Nanobody substitutions against a bacterial ubiquinone/menaquinone biosynthesis methyltransferase

Target methyltransferase: MRQPFHDIALQYDFLNDLLSFGIHRFWKRRLVAMLLKSRPQPRLVLDIATGTGDLAALFSKKVQTTSIIPLDPCSPMMDKGKLRFPHLKNWTVGRAEALPLKSKSVSIASCAFGIRNFSARKLAFQEIARVLEPGGLFGILEIHPIPAKLRYSPFRLFWNSIVPGIGMLFKQRAAYEYLRDTGAGFISSEDMVKELAYAFKLKTHKKLLAGGLVSLMVFERINEPENNDE

Starting nanobody, numbered sequentially rather than by an antibody scheme: QVQLVESGGGLVQPGGSLRLSCVDSRSISDDDVLNWYRQAPGKERELVAALIEGGRTLYADSVKGRFTISRDNAKNTVYLQMRDLKPEDTAVYYCNLRDDRGNNVAPWGQGTQVTVSS

Computed backbone of the complex, before any changes:
């Protein structure tokens, strides 16, 4: 177990490119474009589980006066991002379960391929809901289990064989098996919509790759009525 | 320029207490988010505590119930009260202030060393 995590850290971008045939970079650009189309002049963007800062950098190319906060619990990953993107400021060490940010201050929150690693997902969603302003957007790009309609098809055999096989060709089979199995053990995008429904309205749900192994979702923070109960 | 000065560290035995202070050369706004971080040798810098609007506080799981963050606006000072200190709390402690747009208000200071050993 520990060896696959170490190997993945050394080759993470390569594995993502191989599994998605390099399209995860296009998916990240698409997510940013959809969020900025809905909120073209955000005051504050929070990139959760930023890693090396890919989404934050994409936002920075399309906005001028927006404050952008790349946030991750892992300082070494962000240190690599600081070298790649020296123009990004406000790199923040933190966890989604305890955001060191003011309530109702964030215009757009984003998370690409990070939600499956939250230690307390529902608590993280509560914190994201807290920091988002009313009408603010939460954009998600994430890997999910194989859709049910593909579970008993030739695609399941193909997927279970091809992903480890690619790993064998690059001497990283254990790492590819871990990525496959981690996605299989996570909740579906439909269940994620249910978990978010208490505070969010679904705006967009795109099922990517094999009918939903990857999803792109945009949620809007539900406006709260003014409350005069002090 | 704006400076953050941490103080109050020292050598203490396990189970002991310390109160760290962070003085800002300018006024601290009620809208600022006040943070304490720590970094042990060879380890990553981690968030220890945050004080947000309305007295809302956040704590790392490792310090919850033992550490308390607070502020004194009249003195432009942020405090971290540390109780029941353990050897794993040994680190350099840093304060950090963020404005309502999430921007860092000042550069990191030198920090204050806390050492917990018998």
């Amino acid at each position: 177990m520990r060896q696959p995590f170490h190997d993945i850290a050394l080759q993470y971008d390569f594995l993502n490119d191989l599994l998605s045939f390099g399209i995860h970079r296009f998916w990240k650009r698409r997510l940013v474009a959809m969020l900025l189309k809905s909120r073209p002049q955000p005051r504050l963007v929070l990139d959760i589980a930023t890693g090396t800062g890919d989404l934050a950098a994409l936002f920075s190319k399309k906005v001028q006066t927006t404050s952008i906060i790349p946030l991750d619990p892992c300082s070494p990953m962000m240190d690599k991002g600081k070298l790649r993107f020296p123009h990004l400021k406000n790199w923040t060490v933190g966890r989604a379960e305890a955001l060191p940010l003011k309530s109702k201050s964030v215009s757009i929150a984003s998370c690409a391929f990070g939600i499956r690693n939250f230690s307390a997902r529902k608590l993280a969603f509560q914190e994201i809901a807290r920091v988002l302003e009313p009408g603010g957007l939460f954009g998600i790009l994430e890997i999910h289990p194989i859709p049910a309609k593909l579970r008993y098809s030739p695609f399941r055999l193909f997927w279970n064989s091809i992903v480890p096989g690619i790993g064998m060709l690059f001497k990283q089979r254990a790492a590819y098996e871990y990525l496959r199995d981690t996605g299989a053990g996570f909740i579906s995008s439909e269940d994620m919509v249910k978990e978010l429904a208490y505070a969010f309205k679904l705006k967009t749900h795109k099922k990517l790759l094999a009918g939903g192994l990857v999803s792109l979702m945009v949620f809007e923070r539900i406006n709260e009525p003014e409350n005069n109960d002090e | 320029q704006v400076q953050l000065v941490e103080s109050g560290g020292g050598l203490v035995q396990p189970g002991g207490s310390l109160r760290l202070s962070c003085v800002d050369s300018r006024s601290i706004s009620d809208d600022d988010v006040l943070n304490w971080y720590r970094q042990a040798p060879g380890k990553e810098r981690e968030l220890v505590a945050a004080l947000i609007e309305g007295g809302r506080t956040l704590y790392a799981d490792s310090v919850k119930g033992r550490f308390t963050i607070s502020r004194d606006n009249a003195k432009n000072t942020v405090y971290l009260q540390m109780r029941d200190l353990k050897p794993e709390d040994t680190a350099v402690y840093y304060c950090n202030l963020r404005d309502d747009r999430g921007n860092n208000v000042a550069p990191w200071g030198q920090g204050t060393q806390v050492t917990v050993s018998s």

All structures and changes in binding described here are computed predictions, not laboratory measurements.

1. The variant with tryptophan in place of the binder's Arg98, in CDR3, is dropped: it is predicted to bind far worse. Arg98 hydrogen-bonds to target Thr92 and packs against it, whereas with tryptophan the nanobody has no reliable placement. A rigid, bulky ring probably cannot reproduce arginine's flexible reach and polar tip.

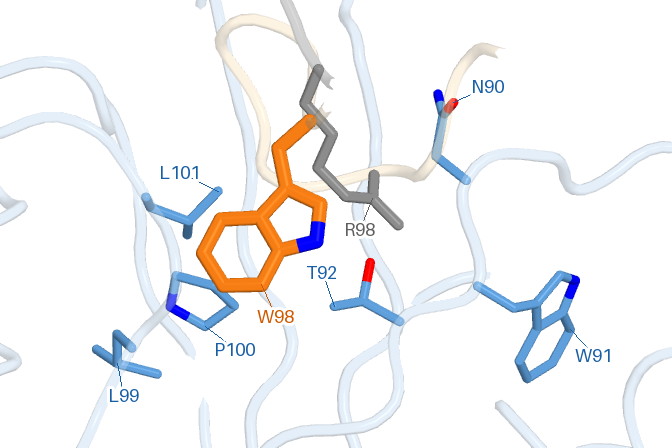
Tryptophan (orange) in place of Arg98 (gray), overlaid on the parent's pose, with target residues including Trp91 and Thr92 in blue. Dashes in these pictures mark polar contacts in a single prediction; the text goes by what most predictions agree on, which may be fewer bonds.

2. The verdict on isoleucine in place of Leu58, in CDR2, is essentially unchanged predicted binding. Both side chains rest against target Ala98 and Leu99, so this nonpolar patch seems indifferent to where the chain branches. The parent sequence keeps leucine.

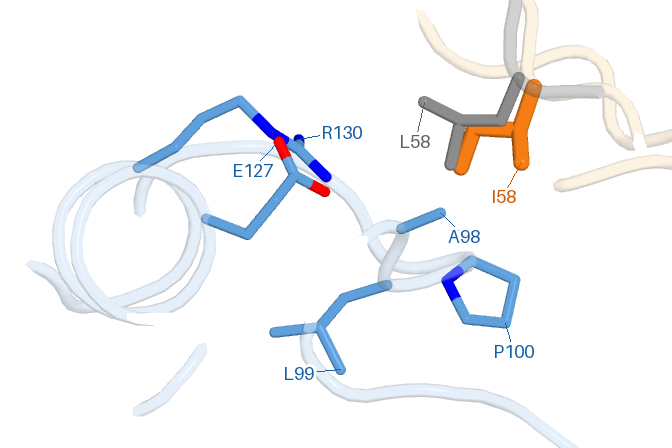
Isoleucine in place of Leu58, beside target Ala98, Leu99 and Pro100.

3. With tyrosine in place of the same Leu58, predicted affinity goes down. Tyrosine still meets target Ala98 but loses leucine's contact with target Leu99. A large, flat ring may fit this patch less well than a compact aliphatic group, and leucine stays.

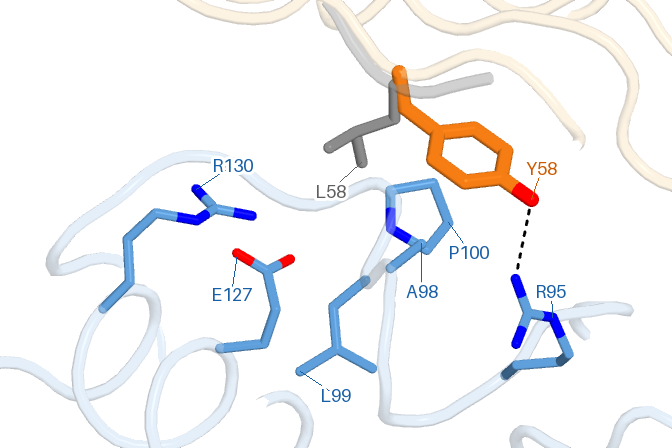
Tyrosine in place of Leu58, near target Arg95, Ala98 and Leu99.

4. The variant with serine in place of Arg56, in CDR2, is set aside, with far weaker binding predicted. Arg56 forms a salt bridge with target Glu127 and lies against target Arg130 despite their like charges. The variant yields no dependable model of the complex, but serine is presumably too short for either contact.

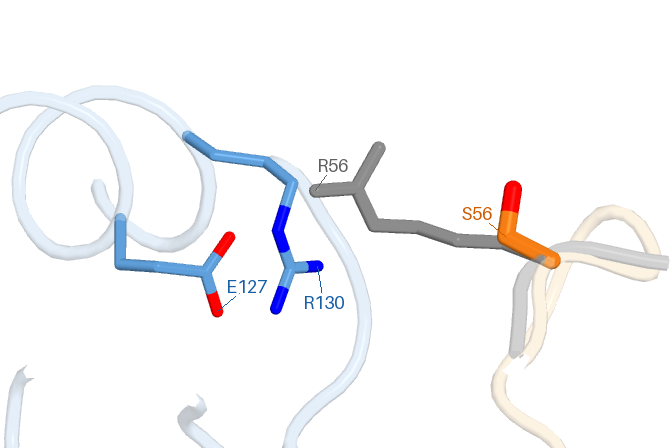
Serine in place of Arg56, overlaid on the parent's pose near target Glu127 and Arg130.

5. The verdict on isoleucine in place of Asn104, in CDR3, is improved predicted binding. The backbone hydrogen bond to target Asn90 survives, and isoleucine adds packing against that residue. When the main chain supplies the polar contact, the side chain is free to offer a nonpolar surface, which may explain the gain. Ile104 enters the parent sequence.

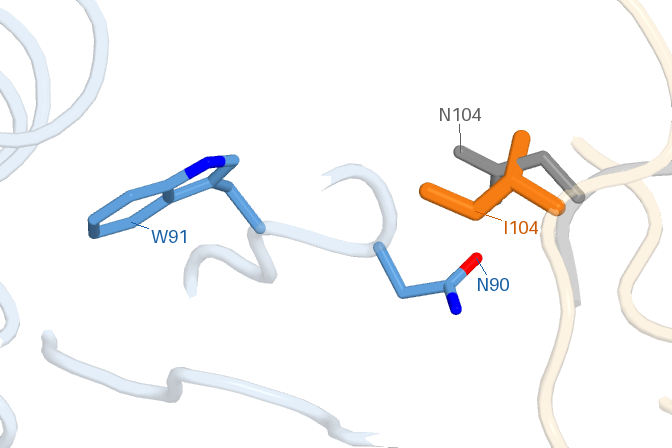
Isoleucine in place of Asn104, beside target Asn90 and Trp91.

6. With arginine in place of Gly102, in CDR3, predicted affinity falls sharply. Glycine only grazes target Leu44, Ile69 and Asn90, and the arginine variant cannot be positioned with confidence. There may be little room for a long side chain here, or the loop may need glycine's backbone freedom. Gly102 stays.

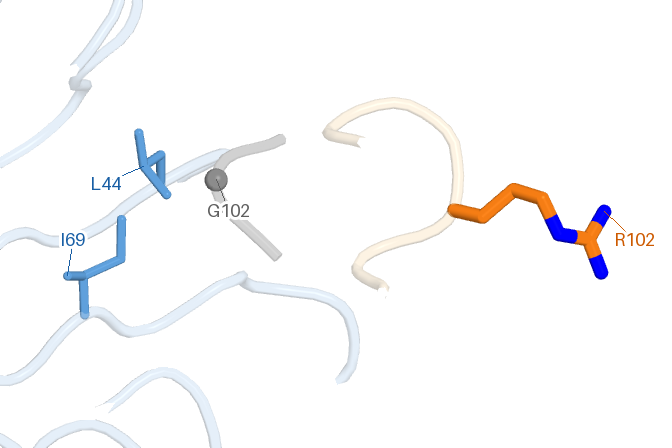
Arginine in place of Gly102, overlaid on the parent's pose near target Leu44 and Ile69.

7. The variant with isoleucine in place of Asn35, in CDR1, is a keeper, predicted to bind better. Asparagine scarcely reaches target Pro100, while isoleucine packs against it. Binder Ile52 and Leu58 also gain contact with that proline, although Ile52 leaves target Leu101, and binder Asp31 adds a backbone hydrogen bond to target Lys102. A fuller hydrophobic cluster around the proline ring is the likely benefit, and Ile35 is carried forward.

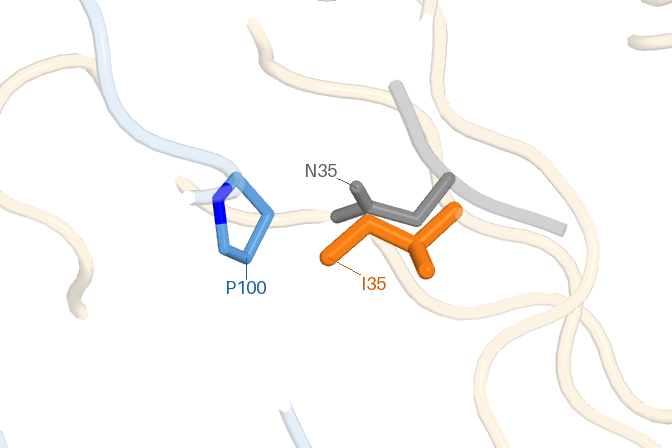
Isoleucine in place of Asn35, beside target Pro100.

8. The verdict on proline in place of Glu53, in CDR2, is about the same predicted binding. Proline keeps the packing against target Lys102 but gives up the hydrogen bonds and packing with Ser103 and a salt bridge with Arg130. Binder Val33 shifts onto target Pro100 and Leu101, while it, Asp31 and Ile52 lose contacts with target Lys102. The new packing may offset the losses, or the polar contacts may be worth little. Glu53 remains.

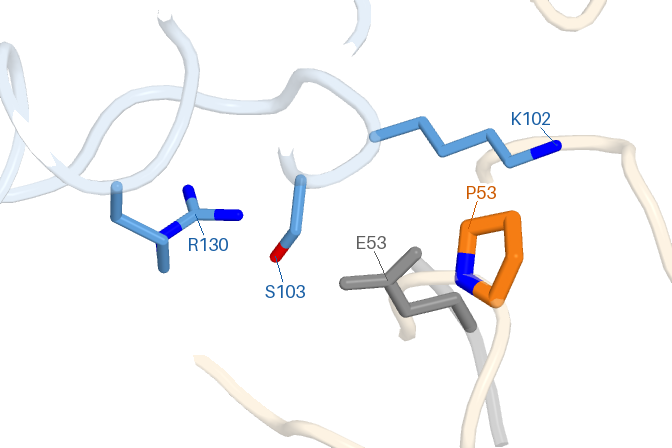
Proline in place of Glu53, near target Lys102, Ser103 and Arg130.

9. With serine in place of Asp30 in CDR1, aspartate in place of Glu53 and proline in place of Ile104, predicted affinity drops steeply. Position 30 has no stable target contact either way. Asp53 retains the links to target Ser103 and Arg130 but not Lys102, which also loses its hydrogen bond with binder Asp31. Pro104 loses the backbone hydrogen bond to target Asn90 and hardly meets it. Proline lacks a backbone NH and is a plausible cause, but no variant isolates it. The parent sequence stands.

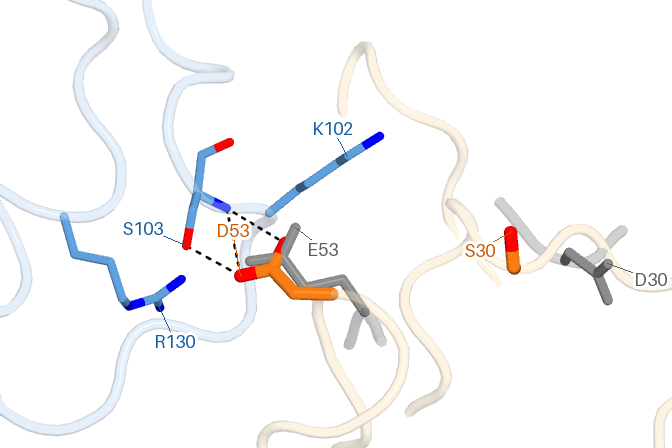
Aspartate in place of Glu53 and serine in place of Asp30, with target Lys102, Ser103 and Arg130.

10. The variant with alanine in place of the binder's Arg98 is discarded, as it is expected to bind far worse. In this parent sequence, arginine hydrogen-bonds to the backbone of target Trp91 as well as bonding to and packing against Thr92. Alanine leaves no credible binding pose. Since both a small and a large replacement fail, arginine's particular reach and hydrogen bonding probably matter more than bulk.

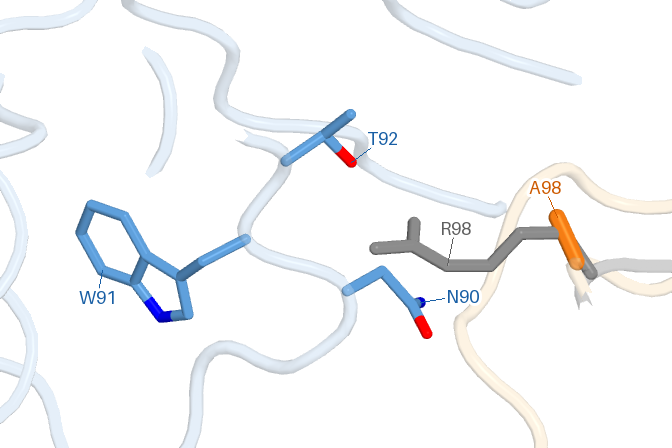
Alanine in place of Arg98, overlaid on the parent's pose near target Asn90, Trp91 and Thr92.

11. The verdict on aspartate in place of Gly54 and threonine in place of Leu58, both in CDR2, together with leucine in place of Arg101 in CDR3, is improved predicted binding. Position 54 makes no lasting contact before or after. Thr58 only brushes target Ala98, where leucine packed against Ala98 and Pro100. The binder's new Leu101 keeps the packing with target Arg43 and the backbone hydrogen bond to Ser67, and adds contact with Leu44. It gives up packing with target Ser67 and hydrogen bonds to the backbones of Arg43 and Thr65. Elsewhere, binder Ile52 regains target Leu101, and binder Glu53 stops packing against target Lys102 and Ser103. Replacing a positive charge beside target Arg43 with a nonpolar group plausibly helps, but the credit cannot be divided. All three substitutions enter the parent sequence.

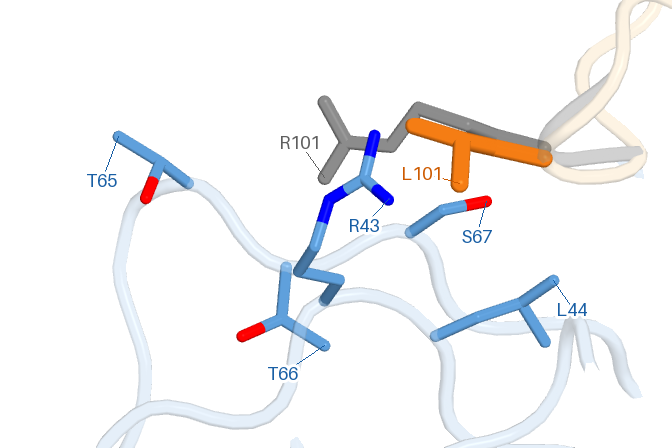
Leucine in place of Arg101, near target Arg43, Leu44, Thr65 and Ser67.

12. With tyrosine in place of the binder's Gly102, predicted affinity declines. Where glycine made only glancing contacts, tyrosine packs against target Ile69, Thr92, Pro100 and Leu101 and hydrogen-bonds to the Pro100 backbone. However, binder Asp100 loses target Lys102, and binder Leu101 loses target Leu44. As with arginine, a large side chain may disturb the loop, here at a cost exceeding the new contacts. Glycine is retained.

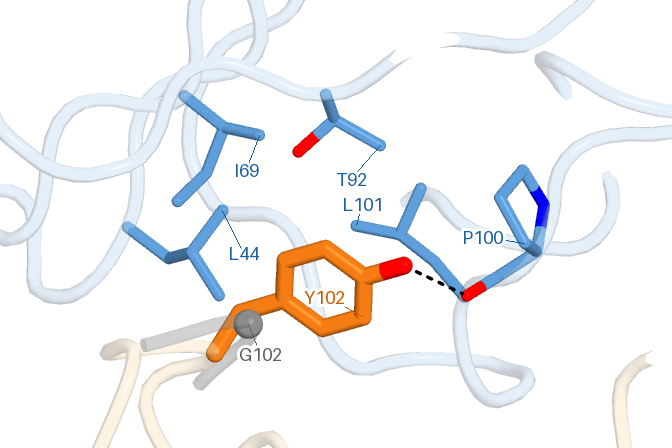
Tyrosine in place of Gly102, among target Ile69, Thr92, Pro100 and Leu101.

13. The variant with tyrosine in place of Val33, in CDR1, is dropped for weaker predicted binding. Tyrosine preserves valine's contact with target Lys102, packs against target Pro100 and hydrogen-bonds to that proline's backbone. Binder Glu53 also gains contact with Lys102, but binder Arg98 loses its hydrogen bond to target Trp91. Accommodating the ring may compromise a more valuable interaction.

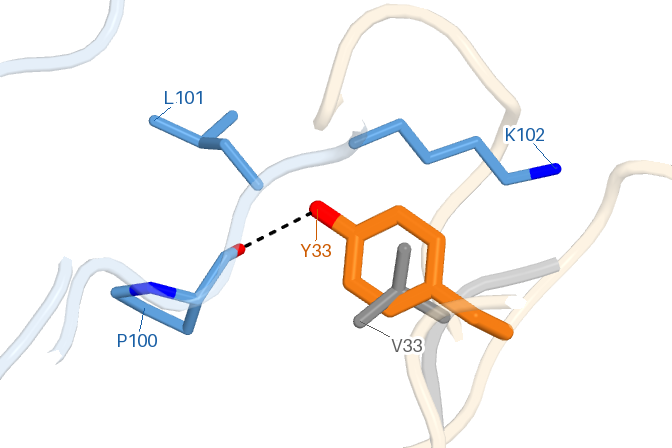
Tyrosine in place of Val33, beside target Pro100, Leu101 and Lys102.

14. The verdict on tyrosine in place of the binder's Ile104 is reduced predicted binding. Tyrosine maintains both contacts with target Asn90 and gains a hydrogen bond to the backbone of target Trp91, while binder Arg98 loses its own bond there. Binder Asp100 and Leu101 also lose their packing with target Lys102 and Leu44, respectively. Tyrosine may compete with Arg98 and unsettle CDR3, and isoleucine stays.

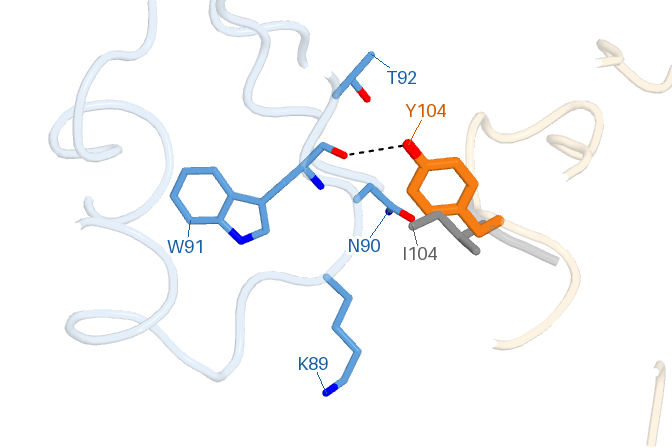
Tyrosine in place of Ile104, near target Asn90, Trp91 and Thr92.

15. With lysine in place of the binder's Arg56, predicted affinity goes down. Both residues lie against the like-charged target Arg130, neither forms a salt bridge with target Glu127 in this background, and binder Ile35 regains packing with target Pro100. These contacts do not explain the loss, although arginine's flat guanidinium group may stack better against another arginine. Arg56 is kept.

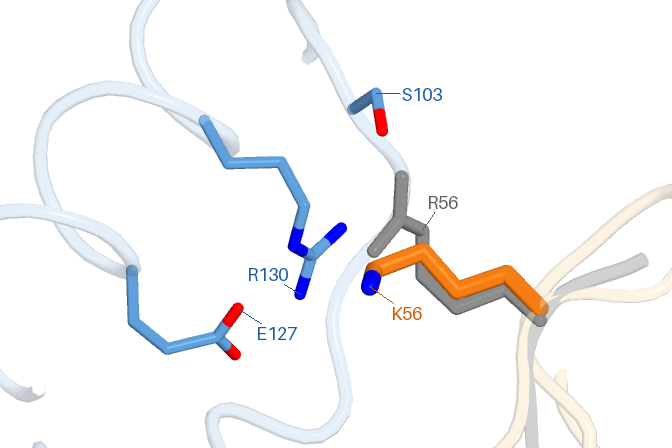
Lysine in place of Arg56, near target Ser103, Glu127 and Arg130.

16. The variant with asparagine in place of the binder's Glu53, alanine in place of Arg56 and valine in place of Ile104 is rejected, with far worse binding predicted. The parent residues engage target Ser103, Arg130 and Asn90, respectively, but the variant has no trustworthy pose to compare. Losing Arg56 is a reasonable suspect given the serine and lysine results, though the other two substitutions may contribute.

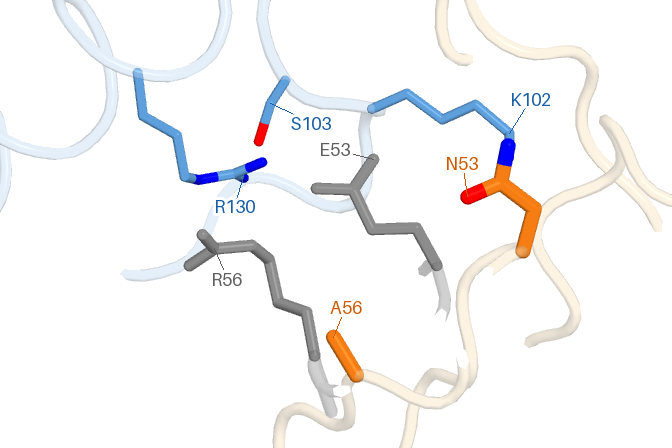
Asparagine in place of Glu53 and alanine in place of Arg56, overlaid on the parent's pose near target Lys102, Ser103 and Arg130.

17. The verdict on glutamine in place of Asp100, in CDR3, is little change in predicted binding. Either residue rests against target Lys102, suggesting that a negative charge is dispensable here. Binder Ile35 gains packing with target Pro100, and binder Ile52 gains a backbone hydrogen bond to target Lys102, without evident benefit. The parent sequence keeps Asp100.

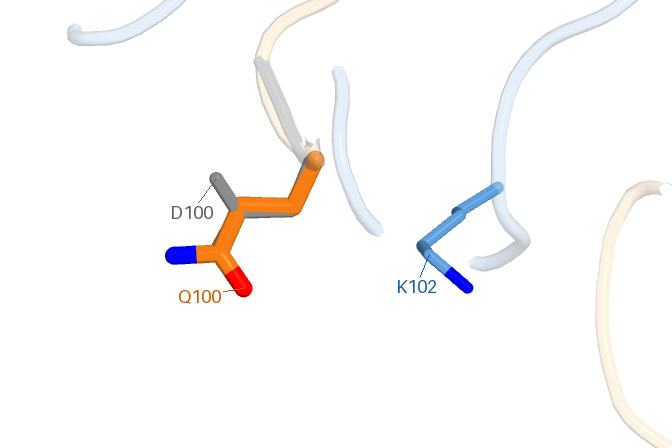
Glutamine in place of Asp100, beside target Lys102.

The best design overall is variant 11, which carries Ile35, Asp54, Thr58, Leu101 and Ile104. Its interface is modelled with confidence, and it is predicted to bind far better than the starting nanobody.

Final sequence: QVQLVESGGGLVQPGGSLRLSCVDSRSISDDDVLIWYRQAPGKERELVAALIEDGRTTYADSVKGRFTISRDNAKNTVYLQMRDLKPEDTAVYYCNLRDDLGNIVAPWGQGTQVTVSS

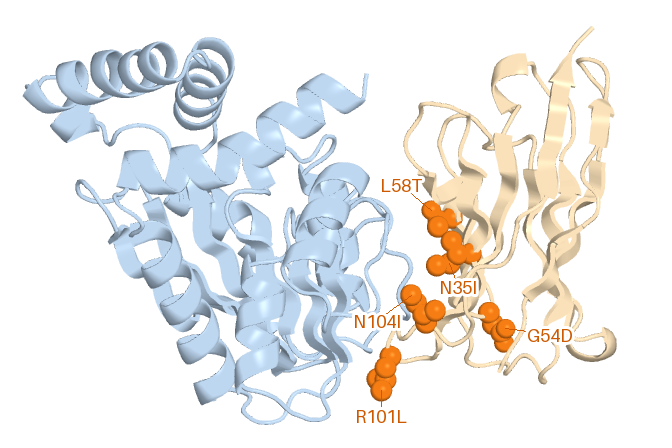
The final complex, with the target in pale blue, the binder in pale orange and side chains that differ from the start as orange spheres.

The predictions favor a binder that holds two target loop segments, Asn90 to Val93 and Pro100 to Ser103. At the first, they call for arginine at binder position 98 to hydrogen-bond with target Trp91 and Thr92, and isoleucine at 104 to pack against target Asn90 while keeping its backbone bond. Binder Tyr37 and Asn103 add hydrogen bonds there, though neither is varied. At the second, aliphatic side chains suit target Pro100: binder Leu47 and Ile52 cover it, and isoleucine is favored at 35 even though its own contact comes and goes.

Beyond these loops, the predictions prefer arginine at binder position 56, against target Arg130. Leucine at 101 appears to suit target Arg43 and Leu44, although it is tested only in combination. Binder positions 53 and 100 each tolerate a change, as does 58 with a compact side chain. The substitutions to avoid are replacements of Arg56 or Arg98, large residues at Gly102, tyrosine at 33, 58 or 104, and possibly proline at 104. On this surface, extra contacts from a bulky side chain are not predicted to pay when neighboring residues lose theirs.